User: The target is a bacterial HD-GYP domain-containing protein, possibly just one domain of it, and the binder is a 78-residue minibinder.

Target sequence: MKGESIPVEGRIVAVADVFDALTTTRPYKQPWSAEQAIGFLRENAGSHFDPAVVETFIARRGDIMAVMEQLRD

Starting binder: HHNVSLDELLDVAIVVIGLFKLKDYKKRMKFLERIGKMKRFSRVSRRAKKIVRKAYKKGKKISKRDFIKKVIKELKNQ

Co-folded model of the target and the binder:
């Protein structure tokens, strides 16, 4: 199933949901670093995620890191 | 009507990823105030604060997916 049949908003949500899940603390697992989550998205681009959305999301890593820094305290 | 660009959609997703790591209303509003000082996120932050405030007043939880949809809808109406 190609990700292009879903509206672009939904394709973005899918990538963001996985990134969030991987980088969120779990009861018995350490969260992944942003870099580890990005690696997972790249590995699964085209099979589970729209590769264009994945690349655009990854290109925004600087903004992602800046926003996550604001979570301190 | 305003069409939301791919960059604006990503701005929403990025803000919401951070926002949804927080559960407390005051922490969420403080987070949104901080990121709103970044010019890139100021419009998204403003819309997100409105939605957070309304949900708090109603005592309702909003899923991440519905939150993103509401922010996008707000951006389309500007």
């Amino acid at each position: 199933m190609k990700g292009e049949s879903i509206p672009v908003e939904g394709r973005i949500v899918a990538v963001a949901d996985v990134f969030d899940a991987l980088t969120t603390t779990r009861p018995y697992k350490q969260p992944w670093s942003a870099e580890q989550a990005i690696g997972f998205l790249r590995e699964n681009a085209g099979s589970h995620f729209d590769p264009a959305v994945v690349e655009t999301f990854i290109a925004r890593r600087g903004d992602i890191m800046a926003v996550m820094e604001q979570l301190r305290d | 009507h305003h069409n939301v660009s791919l960059d604006e959609l990503l701005d929403v997703a990025i803000v919401v990823i951070g926002l949804f790591k927080l559960k407390d209303y005051k922490k969420r509003m403080k987070f949104l105030e901080r990121i709103g000082k970044m010019k890139r996120f100021s419009r998204v932050s403003r819309r997100a604060k409105k939605i957070v405030r309304k949900a708090y007043k109603k005592g309702k939880k909003i899923s991440k997916r519905d939150f993103i949809k509401k922010v996008i809808k707000e951006l389309k109406n500007q």

What is the site like?

Reply: It is almost entirely helical. Hydrophobic target residues such as I12, V13, F57, V67 and L71 lie among charged ones, including E9, D17, D20, R60 and D63. All structures and outcomes here are computed, and none is measured. Each mutant is compared with the baseline, the best design so far.

User: Binder K76, in helix 4, forms a salt bridge with target E9. What does K76R do?

Reply: It is predicted to be harmless, with no gain. Arginine keeps the bridge, so either positive side chain seems to serve. The baseline stays.

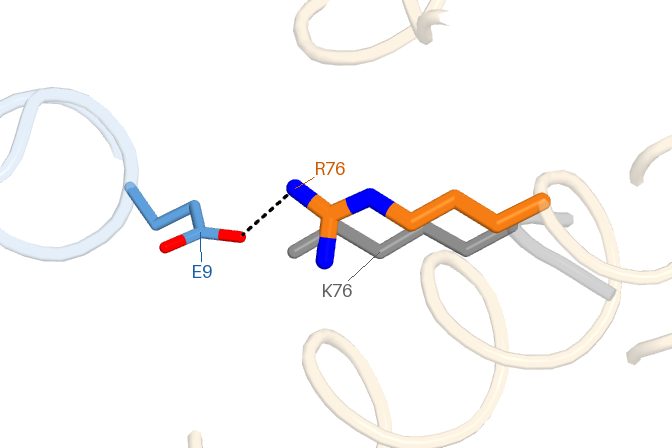
K76R beside target E9, with the old side chain gray, the new one orange and target residues blue. Here and below, any dashes link polar atoms that lie close in one sampled model; the description keeps to bonds found in a majority of the models.

User: Binder K21, in helix 1, bridges to target D20, hydrogen-bonds to T23 and T24, and touches M68 and L71. What about K21M?

Reply: Predicted affinity is lower, so it is dropped. Methionine retains the contacts with M68 and L71 but lacks an amino group, and losing the polar bonds probably explains the cost.

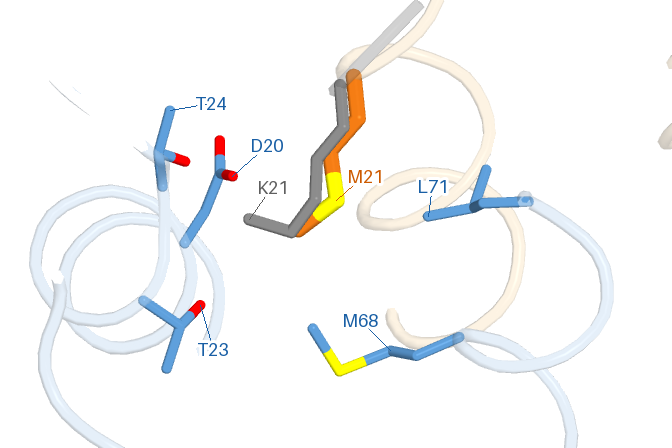
K21M with target D20, T23, T24, M68 and L71.

User: And I17Y+R34T+K64R? Binder I17 lies against target A16, F19, D20 and F57. R34, in helix 2, bonds to the backbone of target Q70 and R72, while K64, in helix 4, bridges to target D17 and D20.

Reply: This mutant is predicted to be very harmful and is discarded. The model finds no reliable placement for it, so there are no new contacts to interpret. Tyrosine might crowd the site, or threonine fall short of the target backbone, but no replacement can be singled out.

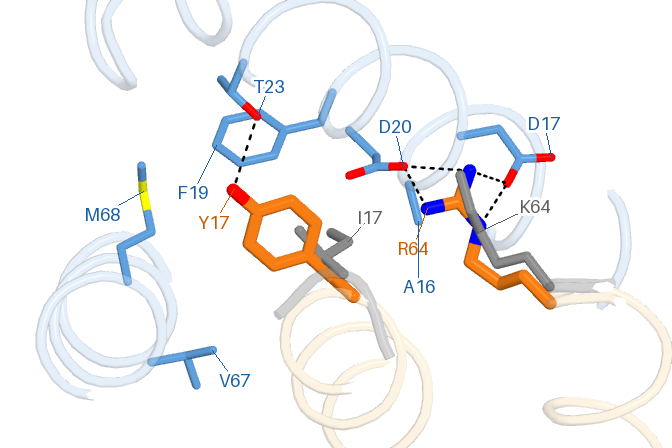
I17Y and K64R with target A16, D17, F19, D20, T23, V67 and M68.

User: What if K64Q replaces the binder lysine that pairs with target D17 and D20?

Reply: Predicted affinity is about the same, and the baseline stands. Glutamine hydrogen-bonds to D17 and rests against D20, which suggests that a positive charge is dispensable here.

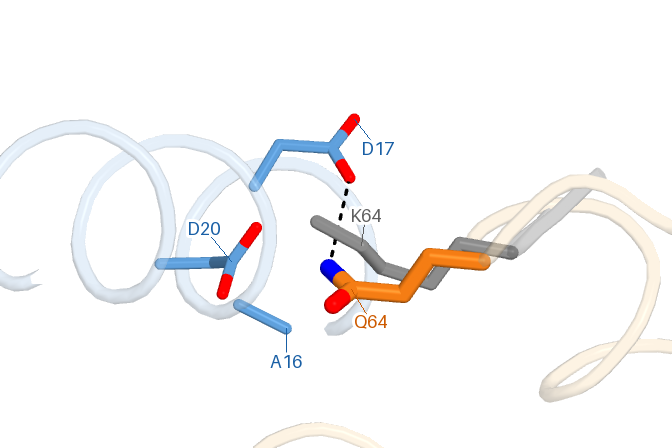
K64Q with target A16, D17 and D20.

User: Binder D7, in helix 1, only grazes target R60. How does D7M fare?

Reply: The prediction is that it is harmless, though it is not adopted. Methionine leans on R60 and its backbone bonds to it, while binder L10 loses touch with R60. These changes may cancel out.

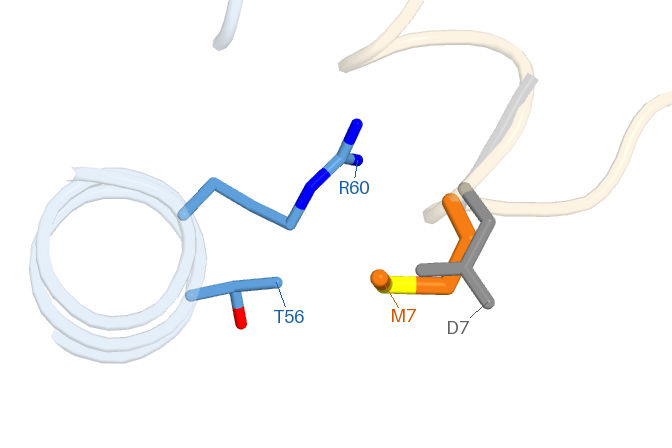
D7M near target T56 and R60.

User: What about K64R alone, at the lysine bridging target D17 and D20?

Reply: Predicted affinity hardly moves, so lysine stays. Arginine makes the same salt bridges. This suggests that the earlier triple mutant suffers from I17Y, R34T or the combination.

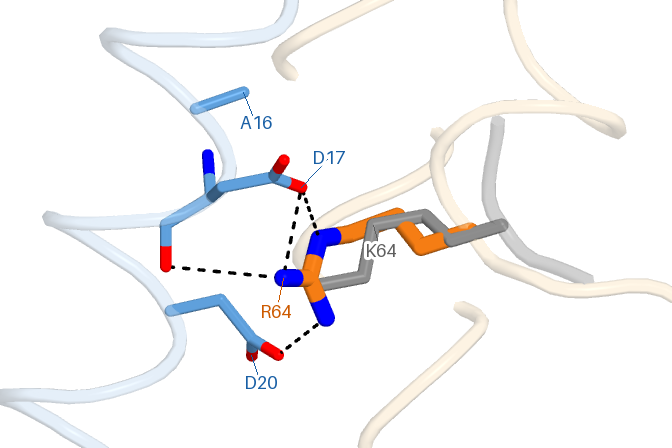
K64R with target A16, D17 and D20.

User: How about L9V+I14Y+R34H? In binder helix 1, L9 touches target E9 and I12, and I14 sits among R60, D63, I64 and V67. Binder R34 holds the backbone of target Q70 and R72.

Reply: Predicted affinity is far lower, with no dependable binding arrangement, and the mutant is set aside. Tyrosine may be too bulky for the enclosed position 14, but the shorter side chains at 9 and 34 could also be responsible.

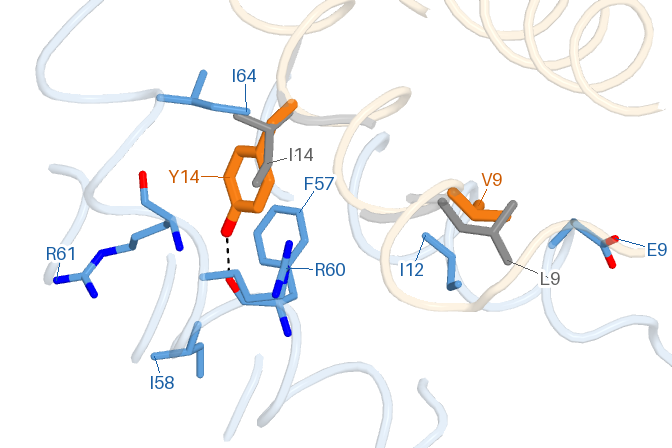
I14Y and L9V with target E9, I12, F57, I58, R60, R61 and I64.

User: Consider I14E+I35A+R65L. Besides I14 in that same niche, binder I35 in helix 2 touches target V67 and Q70, and R65 in helix 4 touches V13 and bridges to D17.

Reply: Together they are predicted to be very harmful, so none is kept. The binder shifts: E14 meets target R61 and I64 and bonds to the backbone of G62 and D63, A35 touches I64, and L65 retains only V13. Putting a charge in a partly hydrophobic niche while shrinking I35 plausibly loosens the hold on V67, though the effects cannot be separated.

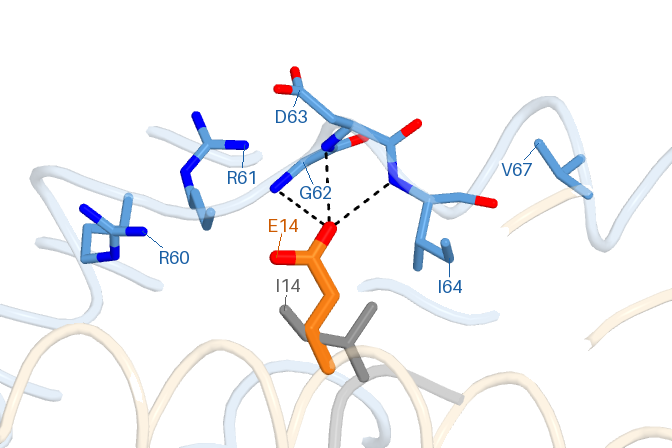
I14E with target R60, R61, G62, D63, I64 and V67.

User: What does L9M do, where the binder leucine touches target E9 and I12?

Reply: It is predicted to be helpful and becomes the baseline. Methionine reaches target V8 as well as I12, and binder L10 now meets I12 too. The longer, flexible side chain probably fits this hydrophobic patch better.

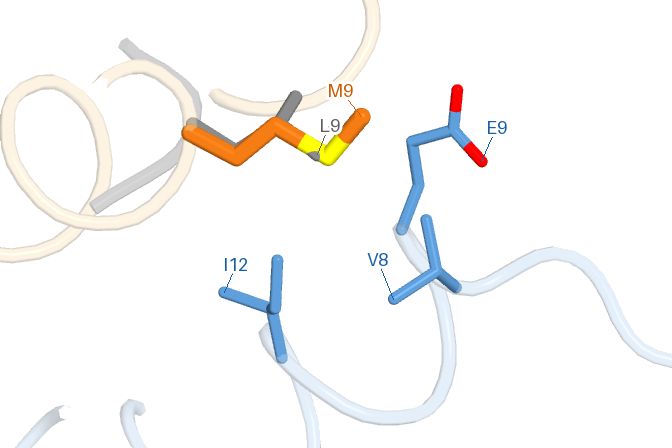
L9M with target V8, E9 and I12.

User: Binder K69, in helix 4, has no consistent contact with the target. What happens with K69L?

Reply: Predicted affinity is higher, and this mutant is the new baseline. Leucine settles against target E9 and V13, while binder I14 gains contact with F57. Covering V13 with a nonpolar side chain likely turns an idle position into a useful one.

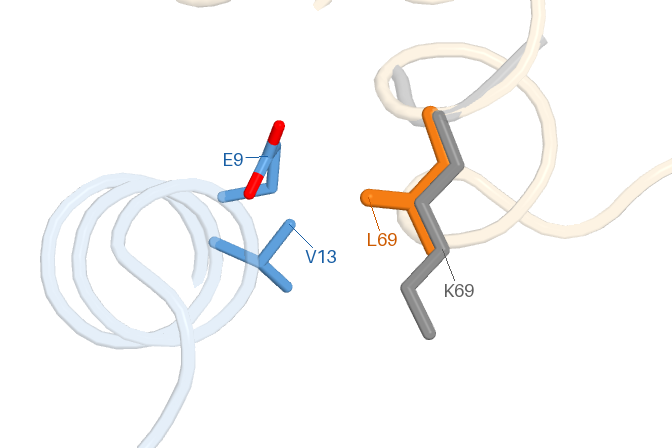
K69L with target E9 and V13.

User: And L6F+K21E+L69I? Binder L6, in helix 1, touches target I12 and T56. K21 bonds to target D20, T23 and T24 and touches L71, and L69 meets E9 and V13.

Reply: The predicted affinity is much lower, leaving the baseline in place. F6 adds contacts with target V8, A52 and V53, but E21 puts a negative charge near D20 and loses the T23 bond, and I69 has no lasting contact. Repulsion at 21 would fit the K21M result, although it is not tested alone.

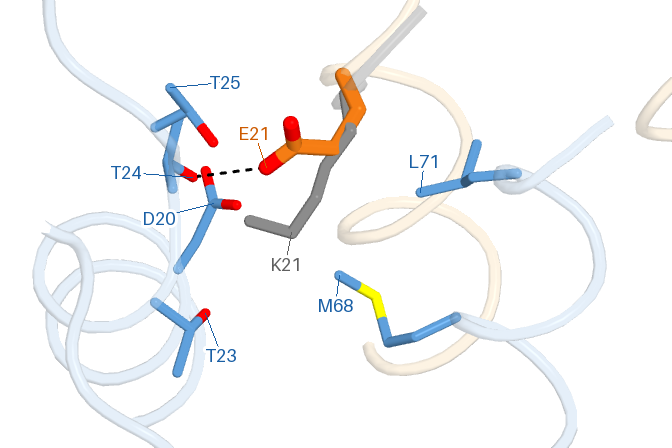
K21E with target D20, T23, T24, T25, M68 and L71.

User: Binder K76 still bridges to target E9. What does K76R do on this baseline?

Reply: Again it is predicted to be harmless and is not retained. The bridge persists, and binder R34 loses its bond to the target R72 backbone at no evident cost.

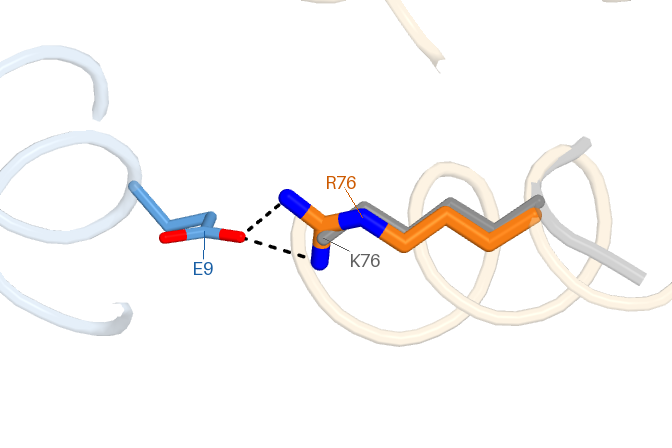
K76R and target E9.

User: What about L22F+I35G+R40H? Binder L22, in a loop, touches target L71, and I35 touches V67 and Q70. R40, in another loop, bridges to target D63 and lies near the like-charged R60.

Reply: This combination is predicted to be strongly harmful and is dropped. F22 still touches L71, but G35 and H40 make no stable contact, and binder I17 loses target F19 and F57. Glycine removes a hydrophobic side chain and may weaken helix 2, but the lost D63 bridge could matter as well.

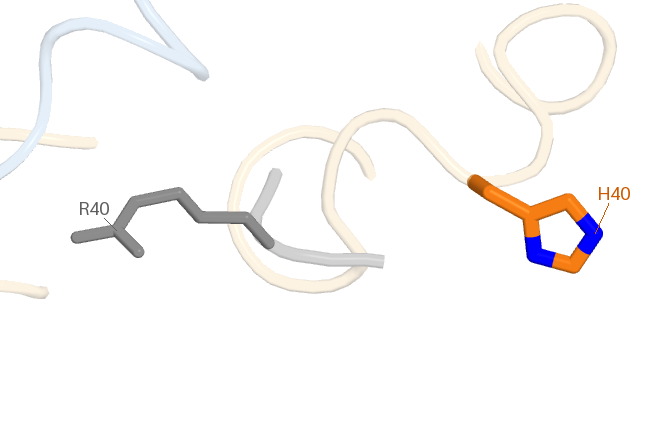
R40H, with the old binder laid onto the new pose and no target residue near enough to draw.

User: Binder F31, in helix 2, rests on target V67, Q70 and L71. How does F31Q turn out?

Reply: Predicted affinity is essentially unchanged, so F31 stays. Glutamine keeps Q70 and L71 but loses V67, suggesting that the ring is optional. Contacts along helix 1 also rearrange, and binder K21 loses its bridge to target D20, so that bridge alone may not explain the value of lysine there.

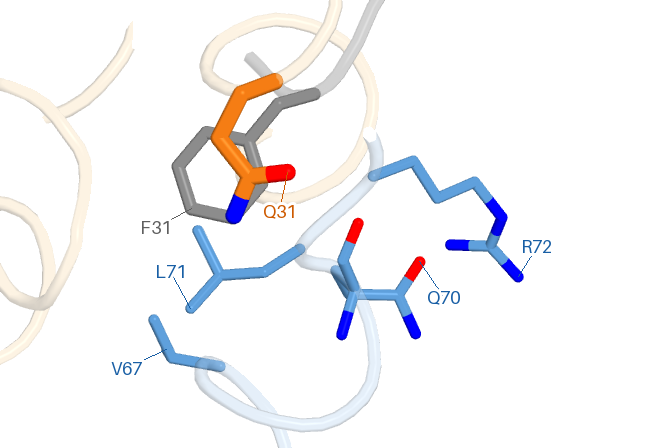
F31Q with target V67, Q70, L71 and R72.

User: What of D7Q+D11S+K64L? On this baseline, binder D7 and D11 in helix 1 both bridge to target R60, and K64 bridges to D17 and D20.

Reply: The set is predicted to be helpful, and all three replacements enter the baseline. Q7 and S11 hydrogen-bond to R60, while L64 lies against target A16, D17 and D20. Exposed salt bridges often add little because water competes for the charges, so neutral bonds and extra nonpolar contact may serve better. No single replacement can take the credit.

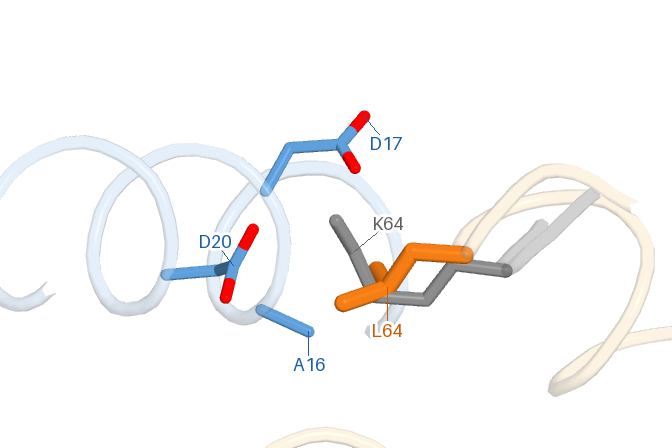
K64L with target A16, D17 and D20.

User: Binder G18, in helix 1, just brushes target V67 and L71. What does G18M do?

Reply: It is predicted to be harmless but no better, and glycine remains. Methionine contacts target V67, M68 and L71, while binder K21 loses some contact with T23 and M38 loses Q70. The gains and losses may balance.

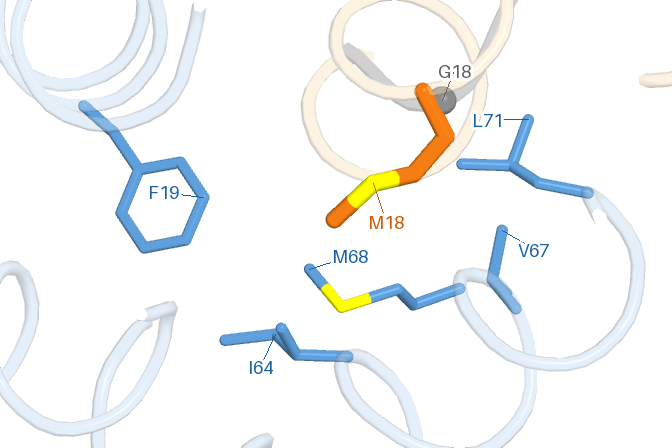
G18M with target F19, I64, V67, M68 and L71.

User: Which design is best overall?

Reply: The one carrying D7Q+L9M+D11S+K64L+K69L. Its predicted affinity is far higher than that of the starting binder, and its interface is modelled with confidence.

Final binder: HHNVSLQEMLSVAIVVIGLFKLKDYKKRMKFLERIGKMKRFSRVSRRAKKIVRKAYKKGKKISLRDFILKVIKELKNQ

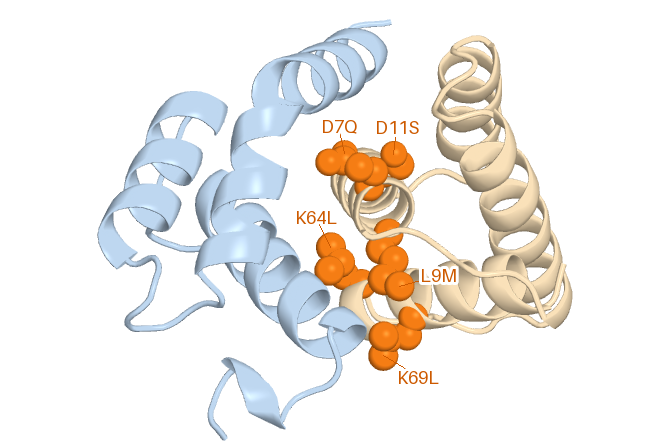
The final complex, with the target pale blue, the binder pale orange and side chains that differ from the start as orange spheres.

User: So what does this target want from a binder?

Reply: The predictions favor a broad hydrophobic face with well-placed polar groups. In helix 1, binder L6, M9 and L10 surround target I12, while I14 and I17 meet F57 and its neighbors. Binder I35 covers target V67, and L69 covers V13. The clearest individual gains come from methionine at binder position 9 and leucine at 69.

Lysine is favored at binder position 21, where it bonds to target D20, T23 and T24. Either lysine or arginine suits 76, opposite target E9. Elsewhere charge looks less important, since Q7, S11 and L64 do well together. Positions 18 and 31 tolerate the replacements tried without benefiting.

The predictions argue against a nonpolar or acidic residue at binder position 21. They also suggest avoiding tyrosine at 14 or 17, an acid at 14, a tiny side chain at 35, and the loss of R34 or R40. Apart from K21M, these warnings come from combined replacements, so each is tentative.